Mutating a minibinder against GSO1

The target is the LRR receptor-like serine/threonine-protein kinase GSO1 from Forsythieae, possibly just one domain of it.

Target sequence: MLPRALGNFSASIEAFSVSFCGIKGIVPNEIGNMSNLIKLRIGGNELTGTIPDTLGQLTKVQMLRLNDNNIQGSIHVNLCNLVNLYRLDLGNNHLFRQLPTCLGNITSLRKLNLSYNSLTFTIPSTLWNNKKIQIMDLSYNLFNGSLAPEIGSMKAIRELYLSRNQFS

Starting binder: MKLYVIFQTEEGIYVLPVPKDGRPTLEELLEVLKELPLPPKADFLEVIPAGDRSPEEIEEIARRDLEEFERDEE

Backbone model:
């Protein structure tokens, strides 16, 4: 029997990991069809292009790691649809522009790594007011604005990395 | 570079070579995975580089990585 129903293959997968495999090209829009994903890890490759809007369709995802690639563009509001997101790692890419203001509204978020990008503007107040984040690395970016008194609002924070930015 | 795909089902862990030489795009990899003779209920899928590893070493990596996946869900 041929597994021609393999179109359902991508819908059954809960963990998809392709790390350090020399994978090139873009993250295709079809990644959003893997609707049962809980963990997506494709870090340490040679991926290019932008973060596809269809990643916002992965509403069950708890771990999204695209770190250590050549991904560019901005972080779109569609990532805020990931209401179960526990860990977001987009570090060491070529991301730019401002963070979406809704990012801090992801109440499940515990670990956020956006280090080593070209992200700009001020950090959203929703992120400073997030009561659950334990680890946040925004170092080596182009963030600006003032840090006091916003740092005091992060009640669960255990590790905060803000070095090598444009804070005043 | 040679890649292996590892996937988990209720029936066990499967290790298959990815029939694509070199370094594929993610799109190419996904297309190859759709064409493999996979059971319909795979939960866990990992692609790893082979290196100089034996099939037994690849299977051991698969078991370790599955254990880490299950632990992370706790």
């Amino acid at each position: 029997m041929l597994p021609r129903a393999l179109g359902n293959f991508s819908a059954s997968i809960e963990a998809f990991s392709v790390s350090f495999c020399g994978i090139k090209g873009i993250v295709p829009n079809e990644i959003g069809n893997m609707s049962n994903l809980i963990k997506l890890r494709i870090g340490g490759n040679e991926l290019t292009g932008t973060i596809p809007d269809t990643l916002g369709q992965l509403t069950k995802v708890q771990m999204l790691r695209l770190n250590d690639n050549n991904i560019q563009g901005s972080i779109h509001v569609n990532l805020c649809n990931l209401v179960n997101l526990y860990r977001l790692d987009l570090g060491n890419n070529h991301l730019f522009r401002q963070l979406p203001t809704c990012l801090g509204n992801i109440t499940s978020l515990r670990k956020l790594n956006l280090s080593y990008n070209s992200l700009t503007f001020t950090i959203p107040s929703t992120l400073w007011n997030n009561k659950k984040i334990q680890i946040m690395d925004l170092s080596y970016n182009l963030f600006n604005g003032s840090l006091a008194p916003e740092i005091g609002s992060m009640k669960a924070i255990r590790e905060l990395y803000l070095s090598r930015n444009q804070f005043s | 570079m040679k890649l292996y795909v590892i996937f988990q089902t209720e029936e066990g862990i499967y290790v298959l070579p990815v029939p694509k030489d070199g370094r594929p795009t993610l799109e190419e990899l996904l297309e190859v995975l759709k064409e493999l003779p996979l059971p319909p209920k795979a939960d866990f899928l990992e692609v790893i580089p082979a290196g100089d590893r034996s099939p037994e070493e690849i299977e051991e990596i698969a078991r370790r990585d599955l254990e880490e996946f299950e632990r992370d869900e706790e």

All structures and effects on binding here are a model's predictions, not measurements.

The first design makes the mutation L45->A and is predicted to bind more tightly than the starting binder. Like leucine, alanine at this strand position touches target F9, I13 and F16, and the backbone still hydrogen-bonds to target A15 and S17. Binder F7 now reaches target F9 and I13, and binder L26 reaches target I42, though binder A42 loses its hydrogen bond to target S12. The smaller side chain may let nearby hydrophobic groups settle closer. This design becomes the baseline.

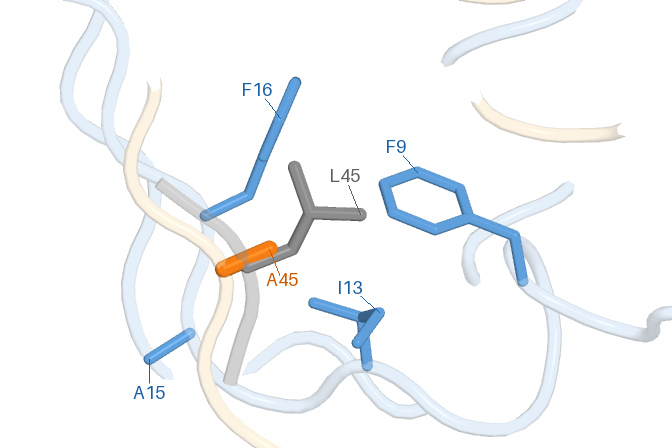
L45->A beside target F9, I13, A15 and F16, with the old side chain gray, the new one orange and target residues blue. The close-ups each come from a single predicted structure, whose polar contacts are dashed; a bond that most other predictions lack is treated as absent in the text.

With F7->L, R23->F and F69->L, predicted binding goes down. Binder L7 only grazes target F9 and loses I13. Binder F23 lies against target C21, G22 and K24 but cannot keep arginine's salt bridge to target E46, and binder L69 lets go of target A15 and M63. Any of these losses could matter, and the baseline stays.

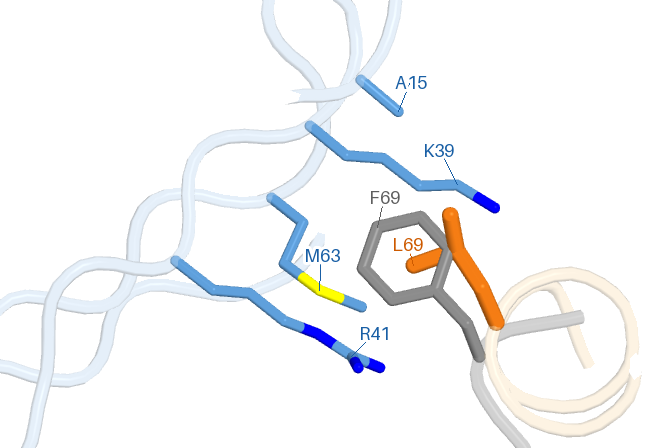
F69->L with target A15, K39, R41 and M63.

Taken on its own, L26->M appears binding-neutral in the prediction. Methionine on the binder's first helix keeps leucine's contacts with target I23, P28, I42 and L47 and the backbone hydrogen bond to K24, losing only V27. This hydrophobic patch seems to accept either side chain, so the baseline keeps leucine.

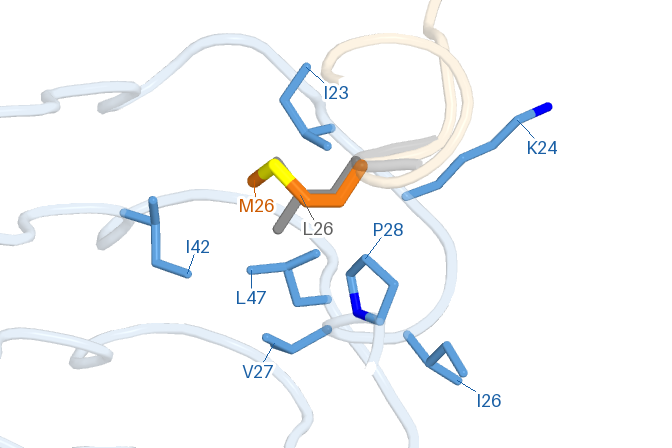
L26->M with target I23, K24, P28, I42 and L47.

The design with T25->R, L26->V and D43->P is expected to be far looser than the baseline. Binder V26 no longer reaches target V27, I42 or L47, and binder R25 loses target G25. Binder P43 retains the backbone pairing with target E14 and A15. Valine may be too short for the patch, but its effect cannot be separated from the others. None is kept.

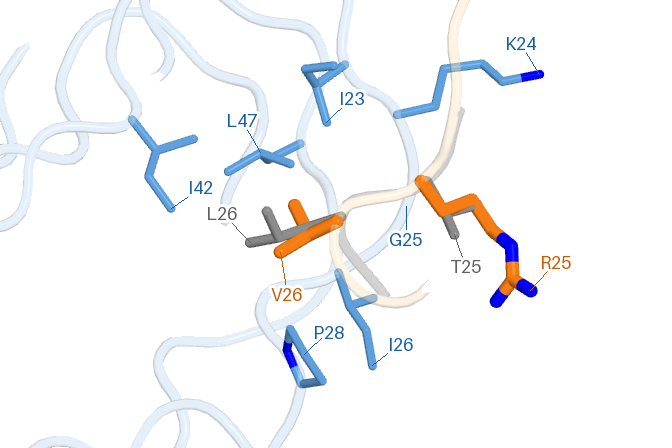
L26->V and T25->R with target I23, K24, G25, P28, I42 and L47.

For L33->I, E35->I and E74->K, computed binding falls. Binder I33 holds target F16 but loses F9, while binder F7 and L26 also shed hydrophobic contacts. Binder position 35 stays off the target, and position 74 merely brushes target R87 instead of Y86. Thinner hydrophobic packing is a plausible cause, and the baseline stands.

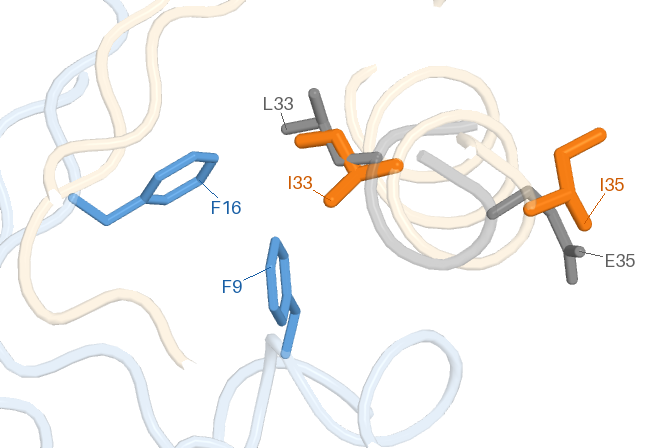
L33->I and E35->I with target F9 and F16.

Taken together, L3->I, E27->Y and E73->H are predicted to disfavor binding. Binder I3 loses target C21. Binder H73 trades glutamate's salt bridge with target K39 for contacts with Q62 and Y86, and binder Y27 adds target E30 to its contact with P28. The additions apparently do not cover the losses, so these mutations are dropped.

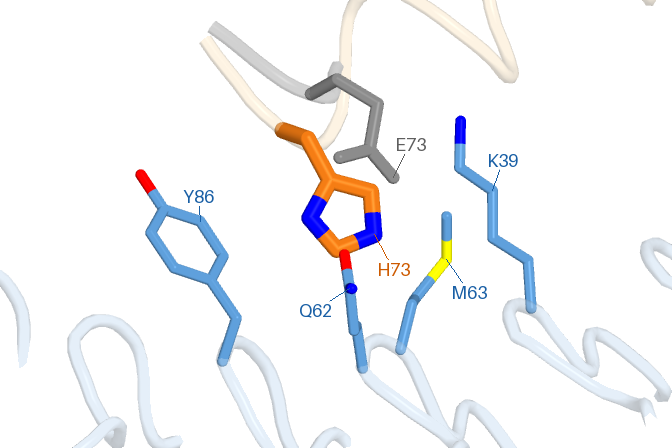
E73->H with target K39, Q62, M63 and Y86.

Combining L26->M, F69->Y and D72->E gives a design the model can hardly distinguish from the baseline. Binder M26 behaves as before. On the second helix, binder Y69 loses target R41 and M63 but makes a backbone hydrogen bond to K39. Binder E72 forms salt bridges with target R41 and R65 rather than R65 and R87, and touches M63. This basic patch seems to accommodate either acid. The baseline is unchanged.

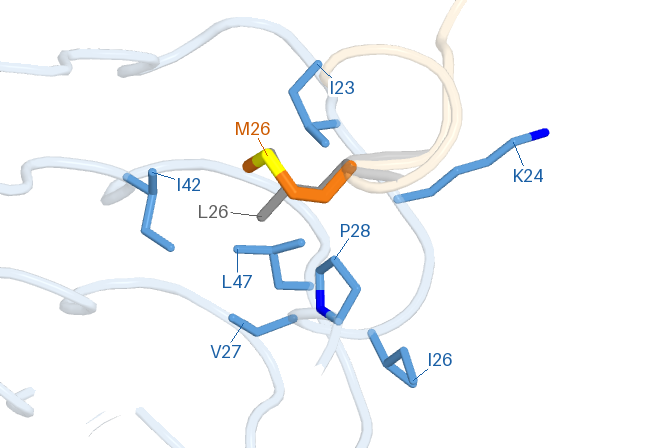
L26->M with target I23, V27, P28, I42 and L47.

With F7->W, L26->Y and D43->N, predicted binding drops sharply. Binder W7 still touches target F9 and I13, and binder N43 keeps the strand pairing. Binder Y26 gains target F16 and I31 but loses V27 and L47, while binder A45 loses target I13. The bulkier rings may disturb the fit, though the contacts do not clearly explain so large a fall. The set is discarded.

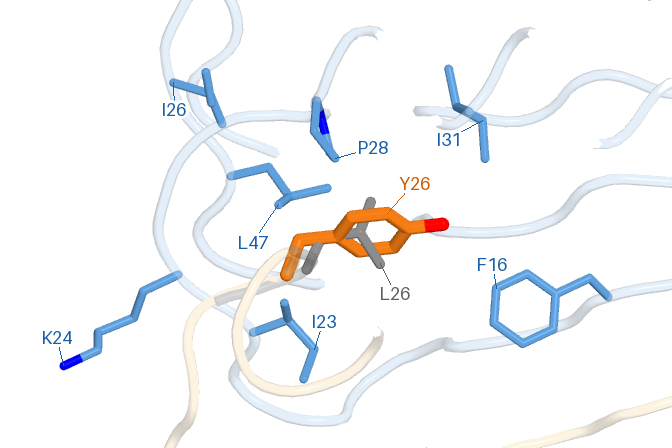
L26->Y with target F16, I23, P28, I31 and L47.

By itself, E11->N appears neutral for predicted binding. This binder loop position makes no lasting contact with the target as either residue, which probably explains why its charge matters little. The baseline keeps glutamate.

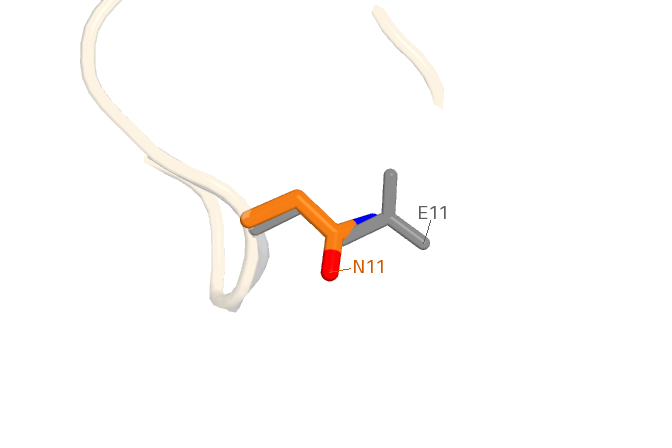
E11->N, with no target residue close enough to draw.

The design with E27->M, L33->V and E73->D is modelled as looser than the baseline. Binder M27 adds target E30, but binder V33 loses target F16 and binder L26 slips off target I23 and I42. Binder D73 loses the salt bridge to target K39. Valine and aspartate may both lack the reach of the residues they replace. Nothing carries forward.

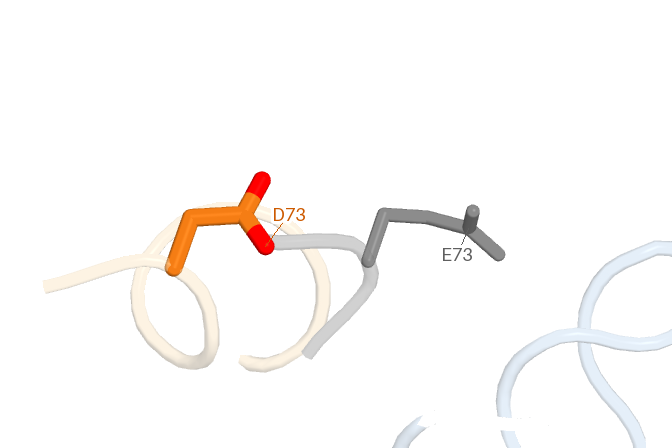
E73->D, with the old binder laid onto the new pose and no target residue close enough to draw.

For L26->M, D43->T and E74->N, predicted binding goes up. Binder M26 occupies its usual patch, and binder N74 gives up a faint contact with target Y86. Binder T43 keeps the backbone hydrogen bonds to target E14 and A15 while removing a negative charge beside E14. Relief of that repulsion may help, but it is unproven: proline and asparagine also removed the charge, in designs that fared badly with other mutations present. All three mutations enter the baseline.

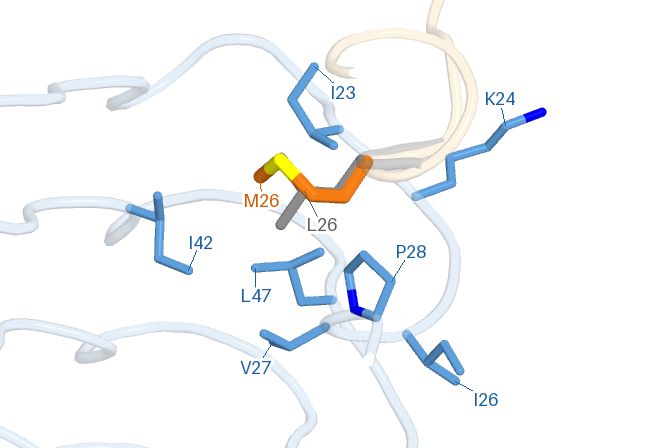
L26->M with target I23, K24, V27, P28, I42 and L47.

As a set, L33->I, A42->V and F69->L appear binding-neutral in the model. Binder I33 holds both target F9 and F16 this time. Binder V42 gains contact with target F9 and hydrogen bonds to S12 and I13, while binder L69 loses target A15, R41 and M63. Gains and losses may cancel, and the baseline stays.

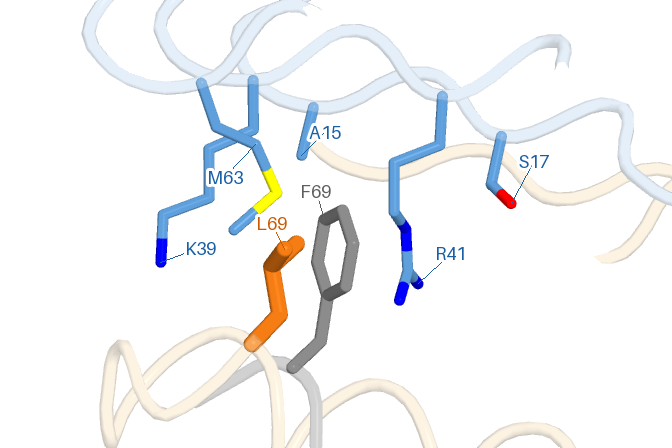
F69->L with target A15, S17, K39, R41 and M63.

The design with F44->T, E46->L and E73->N is predicted to be far tighter than the baseline. Binder T44 and L46 touch target A15 and S17, just as their predecessors did. Binder N73 meets target K39, which E73 had left in the current baseline. Elsewhere, binder P49 reaches target C21, binder F69 reaches target F16, and binder E68 forms a salt bridge with target R41. The strand and second helix may seat better together, although no single mutation can take the credit. This is the new baseline.

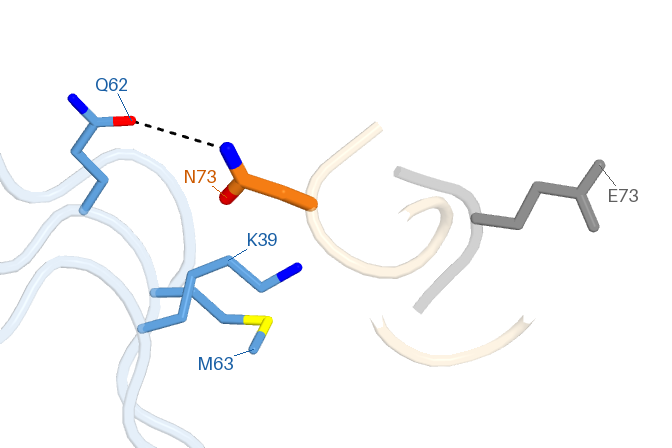
E73->N with target K39, Q62 and M63, the old binder laid onto the new pose.

With E27->D, L30->N and L38->Q, computed binding falls steeply. Binder N30 leaves target F16, binder Q38 keeps target F9 but loses G7, and binder D27 only skims target L2 and P28. Binder M26 also loses its backbone hydrogen bond to target K24. Polar amides are probably poor substitutes for leucine against this hydrophobic surface. The mutations are dropped.

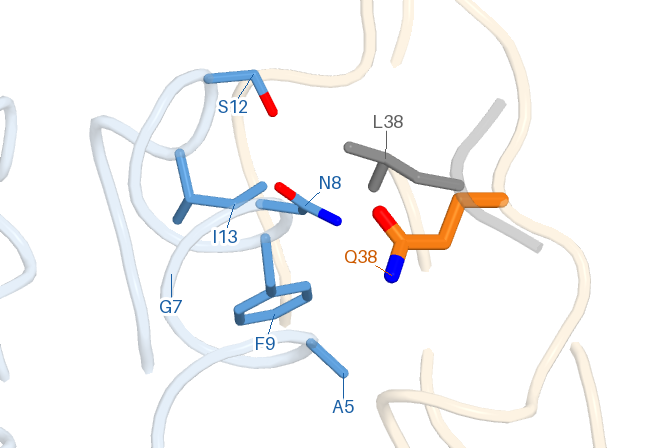
L38->Q with target G7, N8, F9, S12 and I13.

Alone, E35->A is predicted to be binding-neutral. Although it sits on the binder's first helix, this position has no lasting target contact before or after, so trimming it seems to cost nothing. The baseline keeps E35.

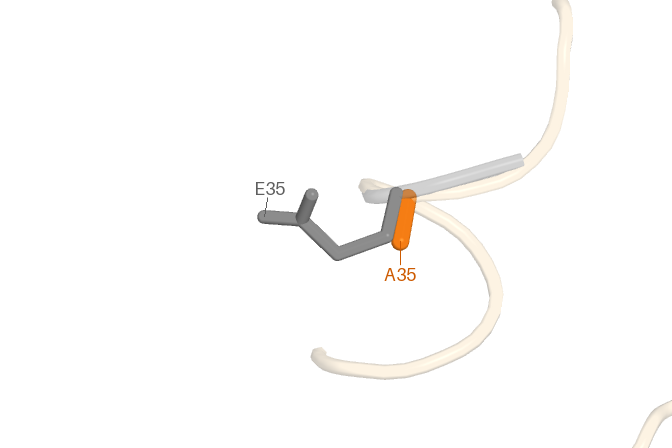
E35->A, with no target residue close enough to draw.

The design with L16->F, E68->V and F69->L is expected to bind much like the baseline. Binder position 16 stays clear of the target. Binder V68 loses the salt bridge to target R41, and binder L69 touches only target S17 and R41 while keeping its backbone hydrogen bond to K39. The contacts do not explain why these losses cost so little. The baseline remains.

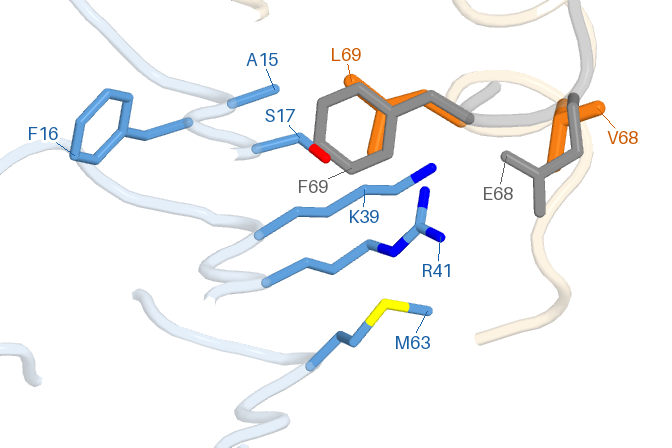
F69->L and E68->V with target A15, F16, S17, K39, R41 and M63.

For Y14->F, P24->I and P40->E, predicted binding stays put. Binder I24 keeps proline's contact with target I23 and its backbone hydrogen bond to K24, an interaction that needs no particular side chain. Binder F14 picks up target L2 and binder E40 brushes target L6, apparently to little effect. None is adopted.

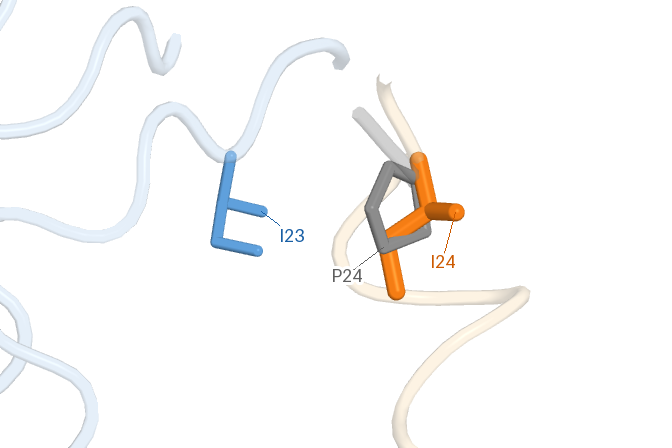
P24->I with target I23.

Taken on its own, F7->D is predicted to disfavor binding strongly. Phenylalanine on the binder's first strand rests against target F9 and I13, whereas aspartate reaches neither. New salt bridges from binder D21 and D65 to target K24 and R41 do not make up the difference. A short, charged side chain likely leaves this hydrophobic patch poorly covered, so F7 stays.

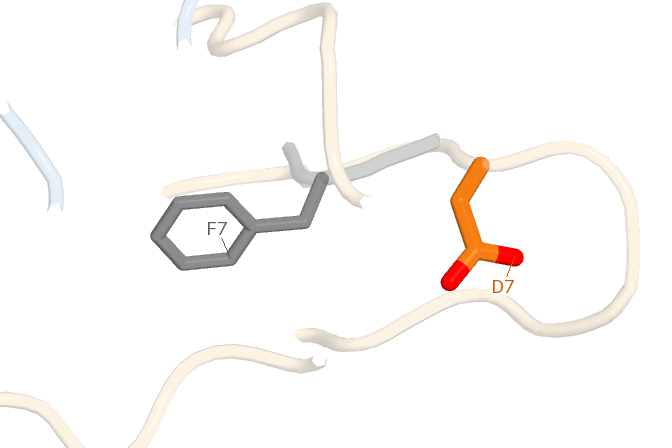
F7->D, with the old binder laid onto the new pose and no target residue close enough to draw.

The best design overall carries L26->M, D43->T, F44->T, L45->A, E46->L, E73->N and E74->N. It is predicted to bind far better than the starting binder, with a confidently modelled interface.

Final binder: MKLYVIFQTEEGIYVLPVPKDGRPTMEELLEVLKELPLPPKATTALVIPAGDRSPEEIEEIARRDLEEFERDNN

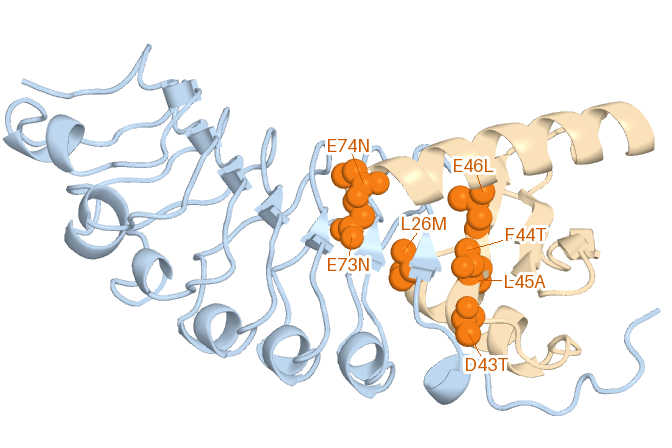
The whole final complex, with the target pale blue, the binder pale orange and side chains that differ from the start as orange spheres.

For this target, the predictions favor hydrophobic cover over its F9, I13 and F16, supplied by binder F7, L30, L33 and L38 together with a small alanine at 45. Single mutations give the clearest support for F7 and A45. Binder position 26 suits leucine or methionine, which reach target I23, P28, I42 and L47. The binder strand from 43 to 47 pairs through its backbone with target E14, A15 and S17, and does best with uncharged T43, T44 and L46, though these were never tested singly.

On the second helix, an acid at binder position 72 complements the target's arginines, with F69 and N73 against target K39. Binder positions 68 and 69 show some tolerance, and 11 and 35 appear to matter little. Above all, the predictions argue against aspartate at binder position 7. Less certainly, because the mutations came in groups, they argue against polar residues at 30 and 38 and valine or tyrosine at 26.